An arginine stands out on a helix near the end of the bacterial DNA repair protein RadC, its long, positively charged side chain set among glutamates and phenylalanines. That helix and the surface beside it form the target site for an 88-residue minibinder.

Target sequence: MILDSVRLELVTDHRFEIDMETNYAFGVECAGEIFSKKIGKSNVENVGLICLDSTNRIINYACVAIGSIESVKVSIAEIFKIALLSNSSQIIIAHNHPSGVLEITEADISLTKKIGTIAKIFDIKLIDSLIVNSKEEVLSIRENFFMEEA

Starting binder sequence: SPKLSPELKAKLKRFKEQGGYIFWYGPPEPSKAVIARSIEKLKAFGFSDEEIREIAREVMRFFAGEADEAEVDRMMELVDEILAKRNQ

Predicted structure:
Amino acid sequence: MILDSVRLELVTDHRFEIDMETNYAFGVECAGEIFSKKIGKSNVENVGLICLDSTNRIINYACVAIGSIESVKVSIAEIFKIALLSNSSQIIIAHNHPSGVLEITEADISLTKKIGTIAKIFDIKLIDSLIVNSKEEVLSIRENFFMEEA
Amino acid sequence: SPKLSPELKAKLKRFKEQGGYIFWYGPPEPSKAVIARSIEKLKAFGFSDEEIREIAREVMRFFAGEADEAEVDRMMELVDEILAKRNQ
Repeated sequence: MILDSVRLELVTDHRFEIDMETNYAFGVECAGEIFSKKIGKSNVENVGLICLDSTNRIINYACVAIGSIESVKVSIAEIFKIALLSNSSQIIIAHNHPSGVLEITEADISLTKKIGTIAKIFDIKLIDSLIVNSKEEVLSIRENFFMEEA
Repeated sequence: SPKLSPELKAKLKRFKEQGGYIFWYGPPEPSKAVIARSIEKLKAFGFSDEEIREIAREVMRFFAGEADEAEVDRMMELVDEILAKRNQ
């Protein structure tokens, strides 16, 4: 019997230029620029992932889901395969609204909570979930929950 | 534990409508310059030191209420340090 012995490898898909003065994700503006560039102008819903080390240094970016106009299916396994192989201490996720309407849906809340719970099991912190549009506008779910809950 | 007053929430809403952001990501030491810039913007908009402390404490609550008390304490020490320097 022939049996494969395997190992895991993260492969760079492509490189892109971002006009930022820092490689640290210090706030919503920094992360939002990356997500707006990568997914903000898409006519379908996408989910993006930024992986960070413990000092908020940006390790990489990945597009983890591409959906239909009406919905996006998110592979939680794909998110955590990338985050774990990247040796992430922290992650930021985002999705776009092709409509341009920046509002938090029940689905957005449910997905964000689910990812946050799973991340904690792996000792990874989900530090925010962002919504972006084609106008370079950014909505922070963390900030808006703070405003609505408090 | 105190929550933000309705007046403070309304003031924050106006700040955000003008493009303000109040969340600071990551550990205090790498983020010190960003936090100081955010505090400067809050003061320029008209927030008092006490209002800034209230905001910072509530911002440290994690999504879904998962806040590490040690991280909250470290952030509040940094905020107090920045506010003390601004008063000189």

Nothing here is measured in an experiment; structures and binding effects alike are computational predictions. Each trial makes one or more swaps in the best binder so far, called the reference.

## Trial 1: P30Q and F63N

Q: The starting design has no reliable placement on the target, so its P30 (helix 2) and F63 (helix 3) have no assignable partners. Is this binder improved by P30Q with F63N?

A: It appears so, by a large predicted margin. Q30 rests against target F26, and N63 hydrogen-bonds to target R142. Removing a proline may steady the helix, and asparagine offers arginine a polar partner, but neither swap can be credited alone. Both carry forward.

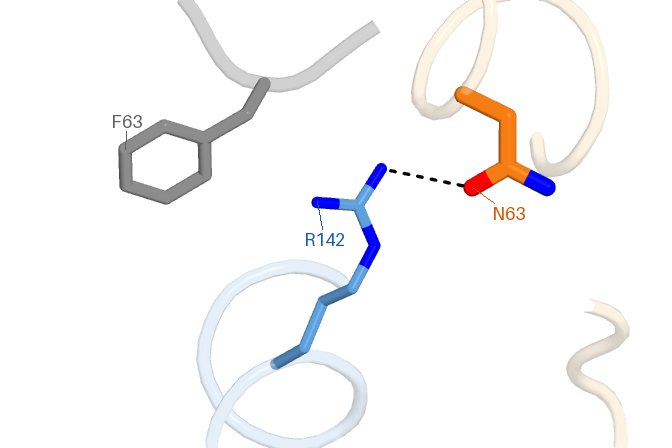
F63N beside target R142, with the old binder laid onto the new pose, the old side chain gray, the new one orange and target residues blue. Dashes in these pictures mark polar contacts in a single prediction; a bond that most other predictions lack is treated as absent in the text.

## Trial 2: F15Y

Q: Binder F15, in helix 1, makes no lasting target contact. Does the F15Y variant retain, exceed or fall short of the reference's binding?

A: It is predicted to retain it. Y15 also finds no steady partner, which probably explains why the added hydroxyl matters little. The reference keeps F15.

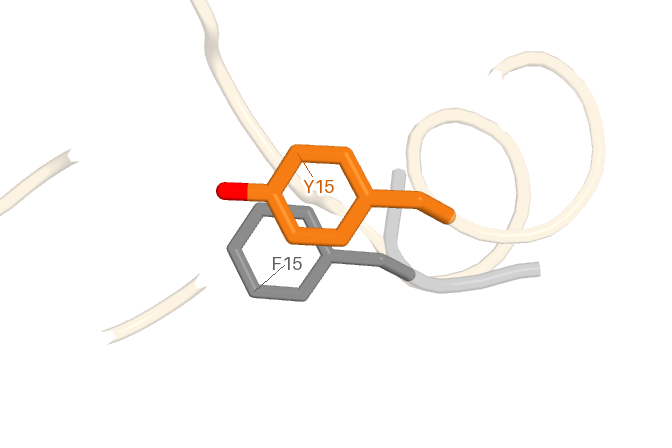
F15Y, with no target residue near enough to draw.

## Trial 3: K16V

Q: Binder K16, in helix 1, forms a salt bridge with target E143 and lies against M147. Is K16V an improvement over the reference?

A: No, it is a predicted step backward. Valine hardly reaches E143, and binder Y21 loses its hydrogen bond to the backbone of target V138. Losing the charge pair is the likely cost, and K16 stays.

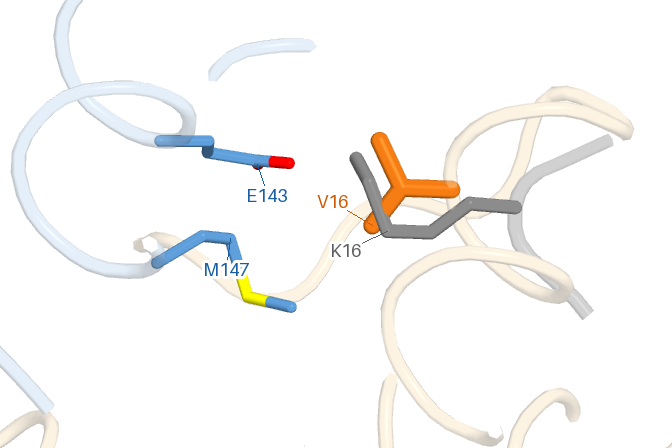
K16V with target E143 and M147.

## Trial 4: F23T

Q: Binder loop residue F23 contacts target R142, E143 and F146, and its backbone hydrogen-bonds to E143. How does F23T look for binding?

A: Promising: predicted binding improves. T23 keeps the backbone bond and the contacts with E143 and F146, while adding a side-chain hydrogen bond to E143. Binder K3, Y21 and Y25 gain contacts with target A150, E143 and R142, respectively. A small hydroxyl-bearing residue seems to suit the glutamate and let its neighbours settle closer. T23 joins the reference.

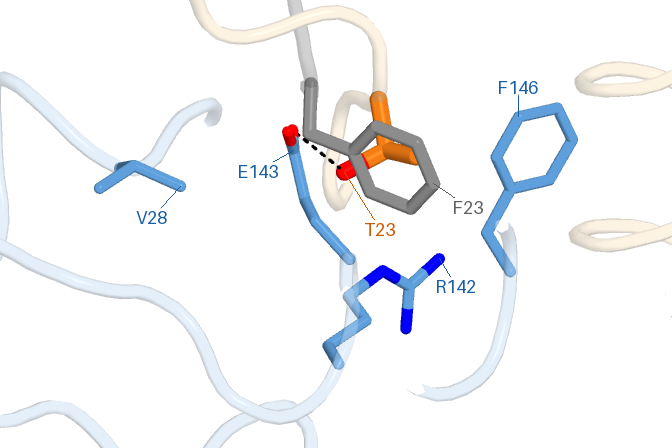
F23T with target V28, R142, E143 and F146.

## Trial 5: N63H

Q: Binder N63 hydrogen-bonds to target R142. Suppose N63H were present. Would this become a poorer binder?

A: Yes, a poorer one by prediction. Yet H63 still bonds to R142 and also leans on it, binder L4 reaches target F146, and binder R37 pairs with target E21. These contacts do not explain the decline. N63 remains.

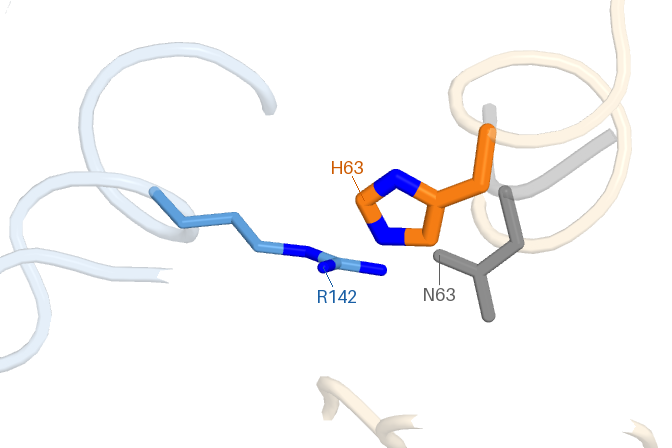
N63H beside target R142.

## Trial 6: L12K

Q: Binder L12, in helix 1, sits against target M147. True or false: relative to the reference, L12K would favor binding.

A: False; it is expected to disfavor binding strongly. Binder K12 and K16 form salt bridges with target E148, but binder K3 and L4 leave target A150, and binder K9 loses its bond to the M147 backbone. The new contacts apparently cannot replace the nonpolar fit and the hold on the target's tail. L12 stays.

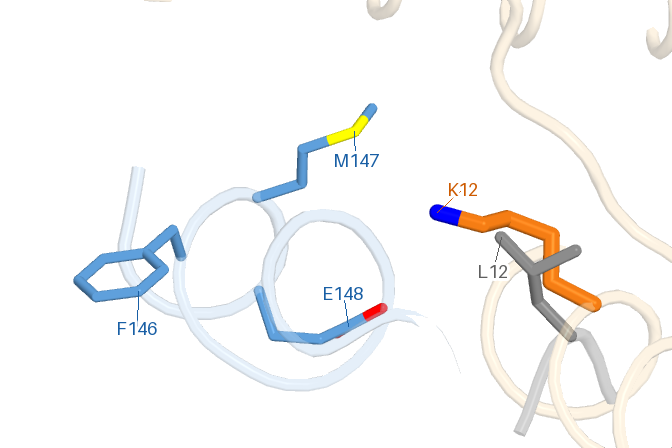
L12K with target F146, M147 and E148.

## Trial 7: N63D

Q: Binder N63 offers target R142 a neutral hydrogen-bonding partner. Is this binder improved by N63D?

A: It appears not; predicted binding hardly changes. D63 makes a salt bridge with R142, while binder Y25 and S31 gain contacts with target A25 and F26, respectively. Since aspartate matches asparagine and histidine trails it, compact polar shape may matter more than charge. The reference keeps N63.

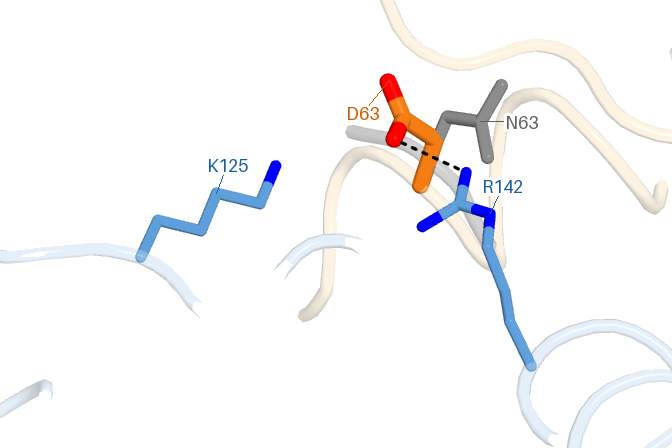
N63D with target K125 and R142.

## Trial 8: Y21H and K41N

Q: Binder loop residue Y21 touches target V28, E29, V138 and E143 and bonds to the V138 backbone. Binder K41, in helix 2, forms a salt bridge with E29. Does Y21H with K41N retain, exceed or fall short of the reference's binding?

A: It probably falls short, though the prediction is uncertain. H21 loses E29 and exchanges the V138 bond for one to E143, while N41 only grazes E29. Either swap could be responsible, and neither is kept.

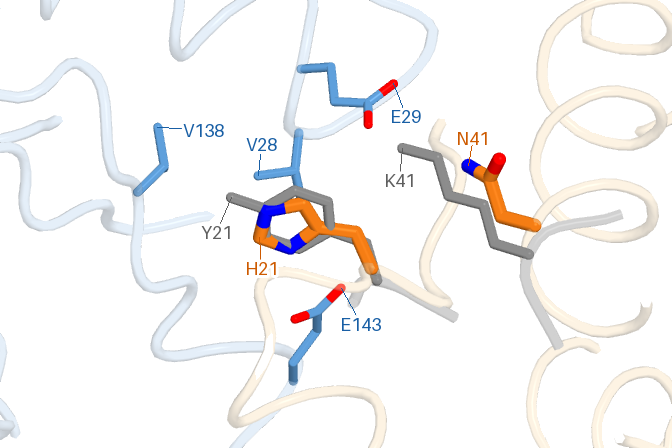
Y21H and K41N with target V28, E29, V138 and E143.

## Trial 9: Y25F

Q: Binder loop residue Y25 nestles among target F26, G27, V28, I92, I127, D128 and R142. It hydrogen-bonds to D128 and pairs backbone to backbone with F26. Is Y25F an improvement over the reference?

A: No, modelled binding takes a step backward. F25 merely brushes target N56, and binder T23 loses its packing against target E143, although some contacts appear elsewhere. The tyrosine hydroxyl probably anchors the ring through D128. Y25 stays.

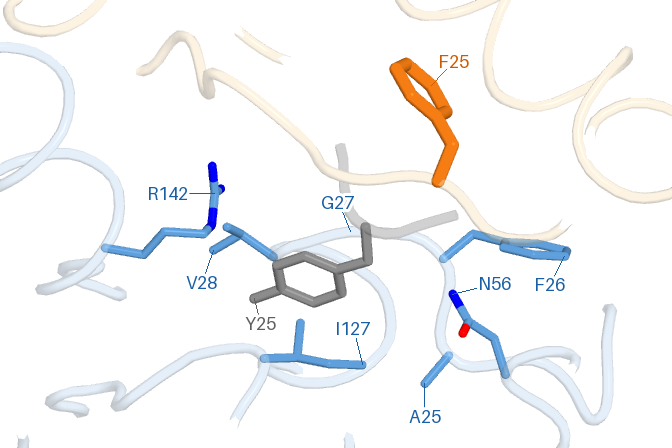
Y25F with target F26, V28, N56, I127 and R142 among the residues drawn.

## Trial 10: K3E and V59R

Q: Binder K3, in a loop, touches target A150, and binder V59, in helix 3, meets target F146. How does K3E with V59R look for binding?

A: Poor; predicted binding deteriorates sharply, leaving no dependable bound arrangement. Arginine may crowd the aromatic contact, or glutamate may be repelled by the target's acidic tail, but the effects cannot be separated. Both swaps are dropped.

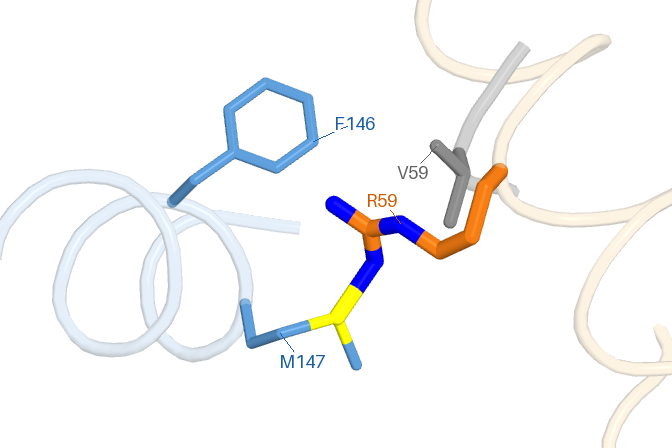
V59R with target F146 and M147.

## Trial 11: L8E and Y25F

Q: Binder L8, in helix 1, has no persistent target contact, whereas Y25 bonds to target F26 and D128. Suppose L8E and Y25F were both present. Would this become a poorer binder?

A: Yes, a far poorer one by prediction, with no trustworthy placement. Y25F alone does less harm, so L8E seems to add damage, perhaps by disturbing the binder's own fold. The reference is unchanged.

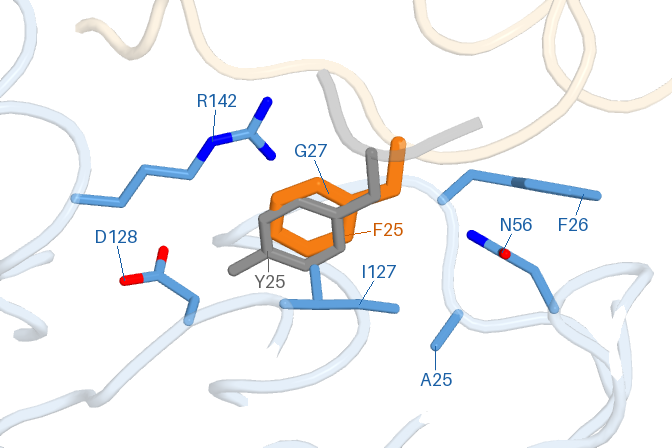
Y25F with target residues including F26, N56, D128 and R142.

## Trial 12: F62V

Q: Binder F62, in helix 3, lies across target R142, F145, F146 and E149. True or false: F62V would favor binding over the reference.

A: False; computed binding is far worse. V62 keeps only R142, and a new contact between binder L4 and target F146 does not compensate. Valine is probably too short to reach the target's aromatic pair. F62 remains.

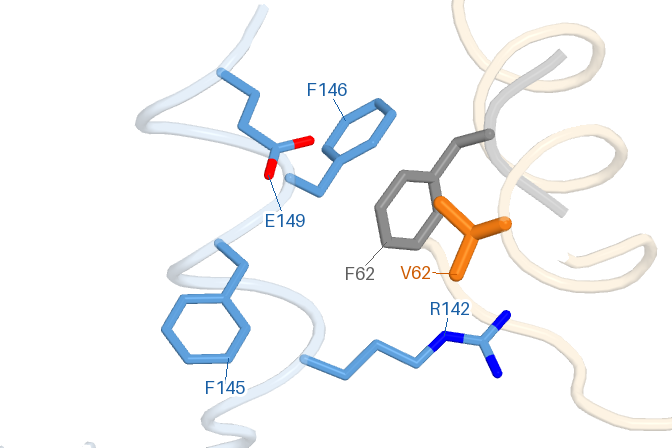
F62V with target R142, F145, F146 and E149.

## Trial 13: I22P and F62E

Q: Binder loop residue I22 touches target F146 and bonds through its backbone to E143, while binder F62 covers target R142, F145, F146 and E149. Is this binder improved by I22P with F62E?

A: It appears not; predicted binding worsens greatly, and no convincing complex emerges. Proline cannot donate a backbone hydrogen bond, and glutamate puts negative charge by an aromatic, partly acidic surface. Either could be to blame, and neither carries forward.

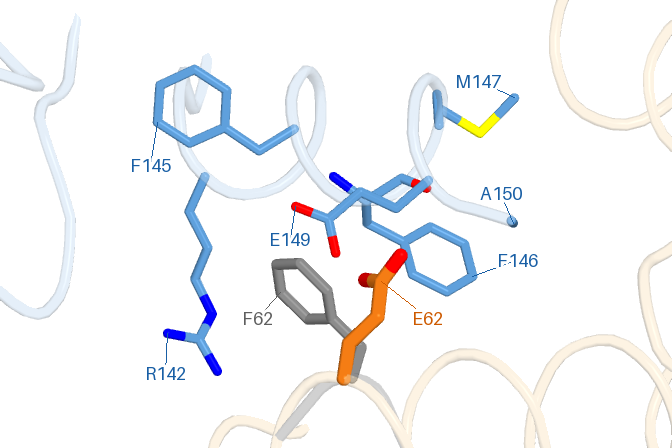
F62E laid onto the earlier design's pose, with target residues including R142, F145, F146 and E149.

## Trial 14: T23K

Q: Binder T23 hydrogen-bonds to target E143 through backbone and side chain, and touches F146. Does T23K retain, exceed or fall short of the reference's binding?

A: It is predicted to fall far short, with no reliable docking position. Although lysine could in principle pair with E143, its charge may sit badly near target R142, where even bulky, neutral phenylalanine finds room. T23 stays.

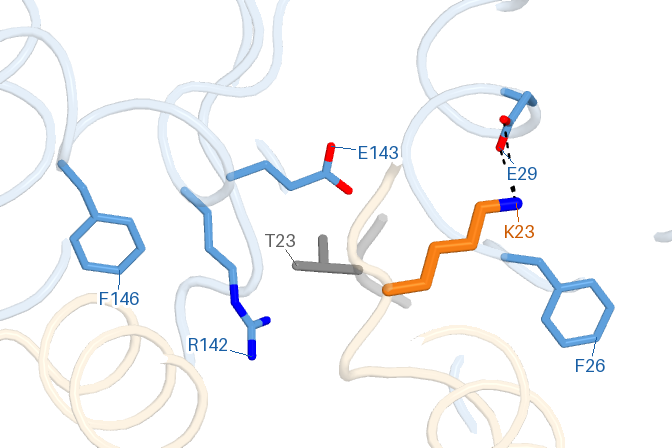
T23K with target F26, E29, R142, E143 and F146.

## Trial 15: S31A

Q: Binder S31, in helix 2, only skims target F26. Is S31A an improvement over the reference?

A: Yes, a predicted improvement. A31 settles against F26. Its methyl group likely suits the aromatic ring better than a hydroxyl does, and alanine also favors helices. A31 joins the reference.

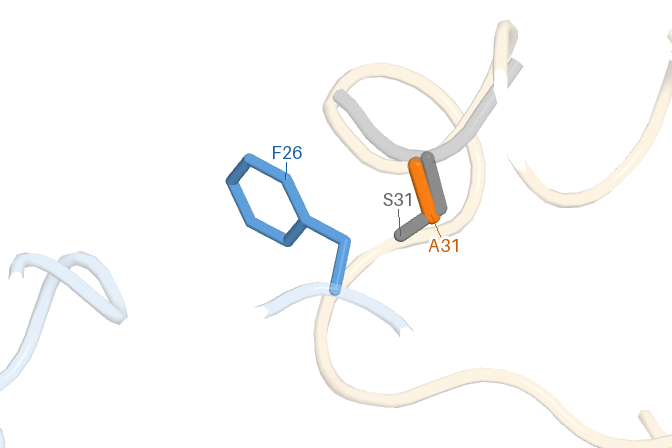
S31A beside target F26.

## Trial 16: T23F

Q: Binder T23 still contacts target E143 and F146, with its hydroxyl bonded to E143. With A31 in place, how does T23F look for binding?

A: Poor; modelled binding deteriorates. F23 adds contact with target R142 but lacks the side-chain bond to E143. Binder W24, Y25 and F62 all lose their interactions with R142, suggesting that the ring gets in their way. T23 is retained.

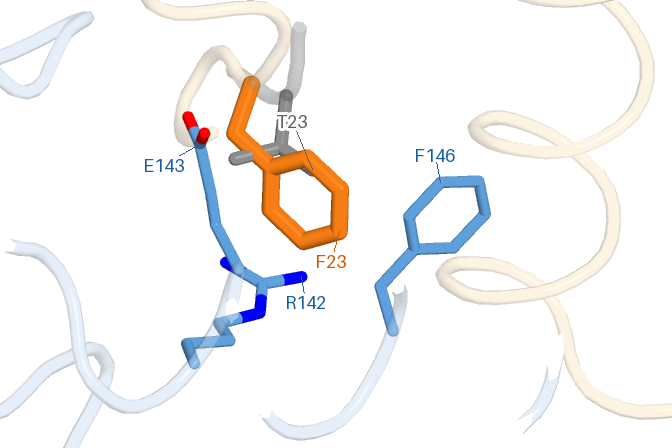
T23F with target R142, E143 and F146.

## What the target wants

The best design is the trial 15 variant, which carries F23T, P30Q, S31A and F63N and is predicted to bind far better than the start.

Final binder sequence: SPKLSPELKAKLKRFKEQGGYITWYGPPEQAKAVIARSIEKLKAFGFSDEEIREIAREVMRFNAGEADEAEVDRMMELVDEILAKRNQ

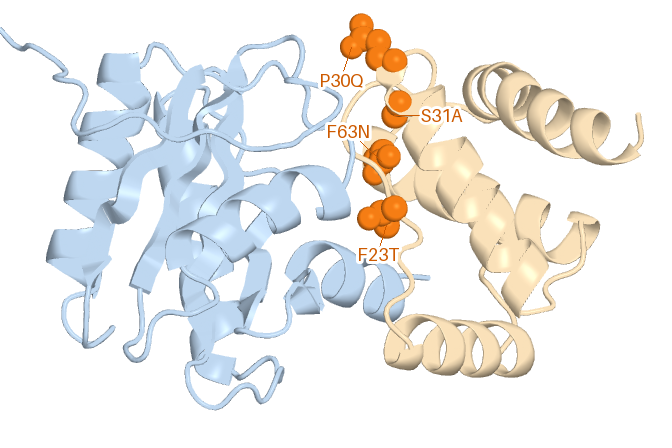
The whole final complex, with the target pale blue, the binder pale orange and side chains that differ from the start as orange spheres.

The predictions favor an interface centred on binder loop positions 21 to 25. Tyrosine at 25 supplies a hydroxyl for target D128, threonine at 23 supplies one for E143, and the loop's backbone bonds to target F26, R142 and E143. Binder Y21 and K41, tested only together, are probably worth keeping near target E29.

Around that loop, they favor a large aromatic at 62 for target F145 and F146, a nonpolar residue at 12 for M147, and a positive charge at 16 for E143. Alanine at 31 suits target F26, which binder Q30 also touches, while asparagine or aspartate at 63 suits target R142.

They disfavor removing the hydroxyl at 25, shrinking 62, placing histidine at 63, or putting lysine at 12 or a large side chain at 23. Paired swaps also suggest caution with new charges at 8, 59 and 62, charge reversal at 3, and proline at 22.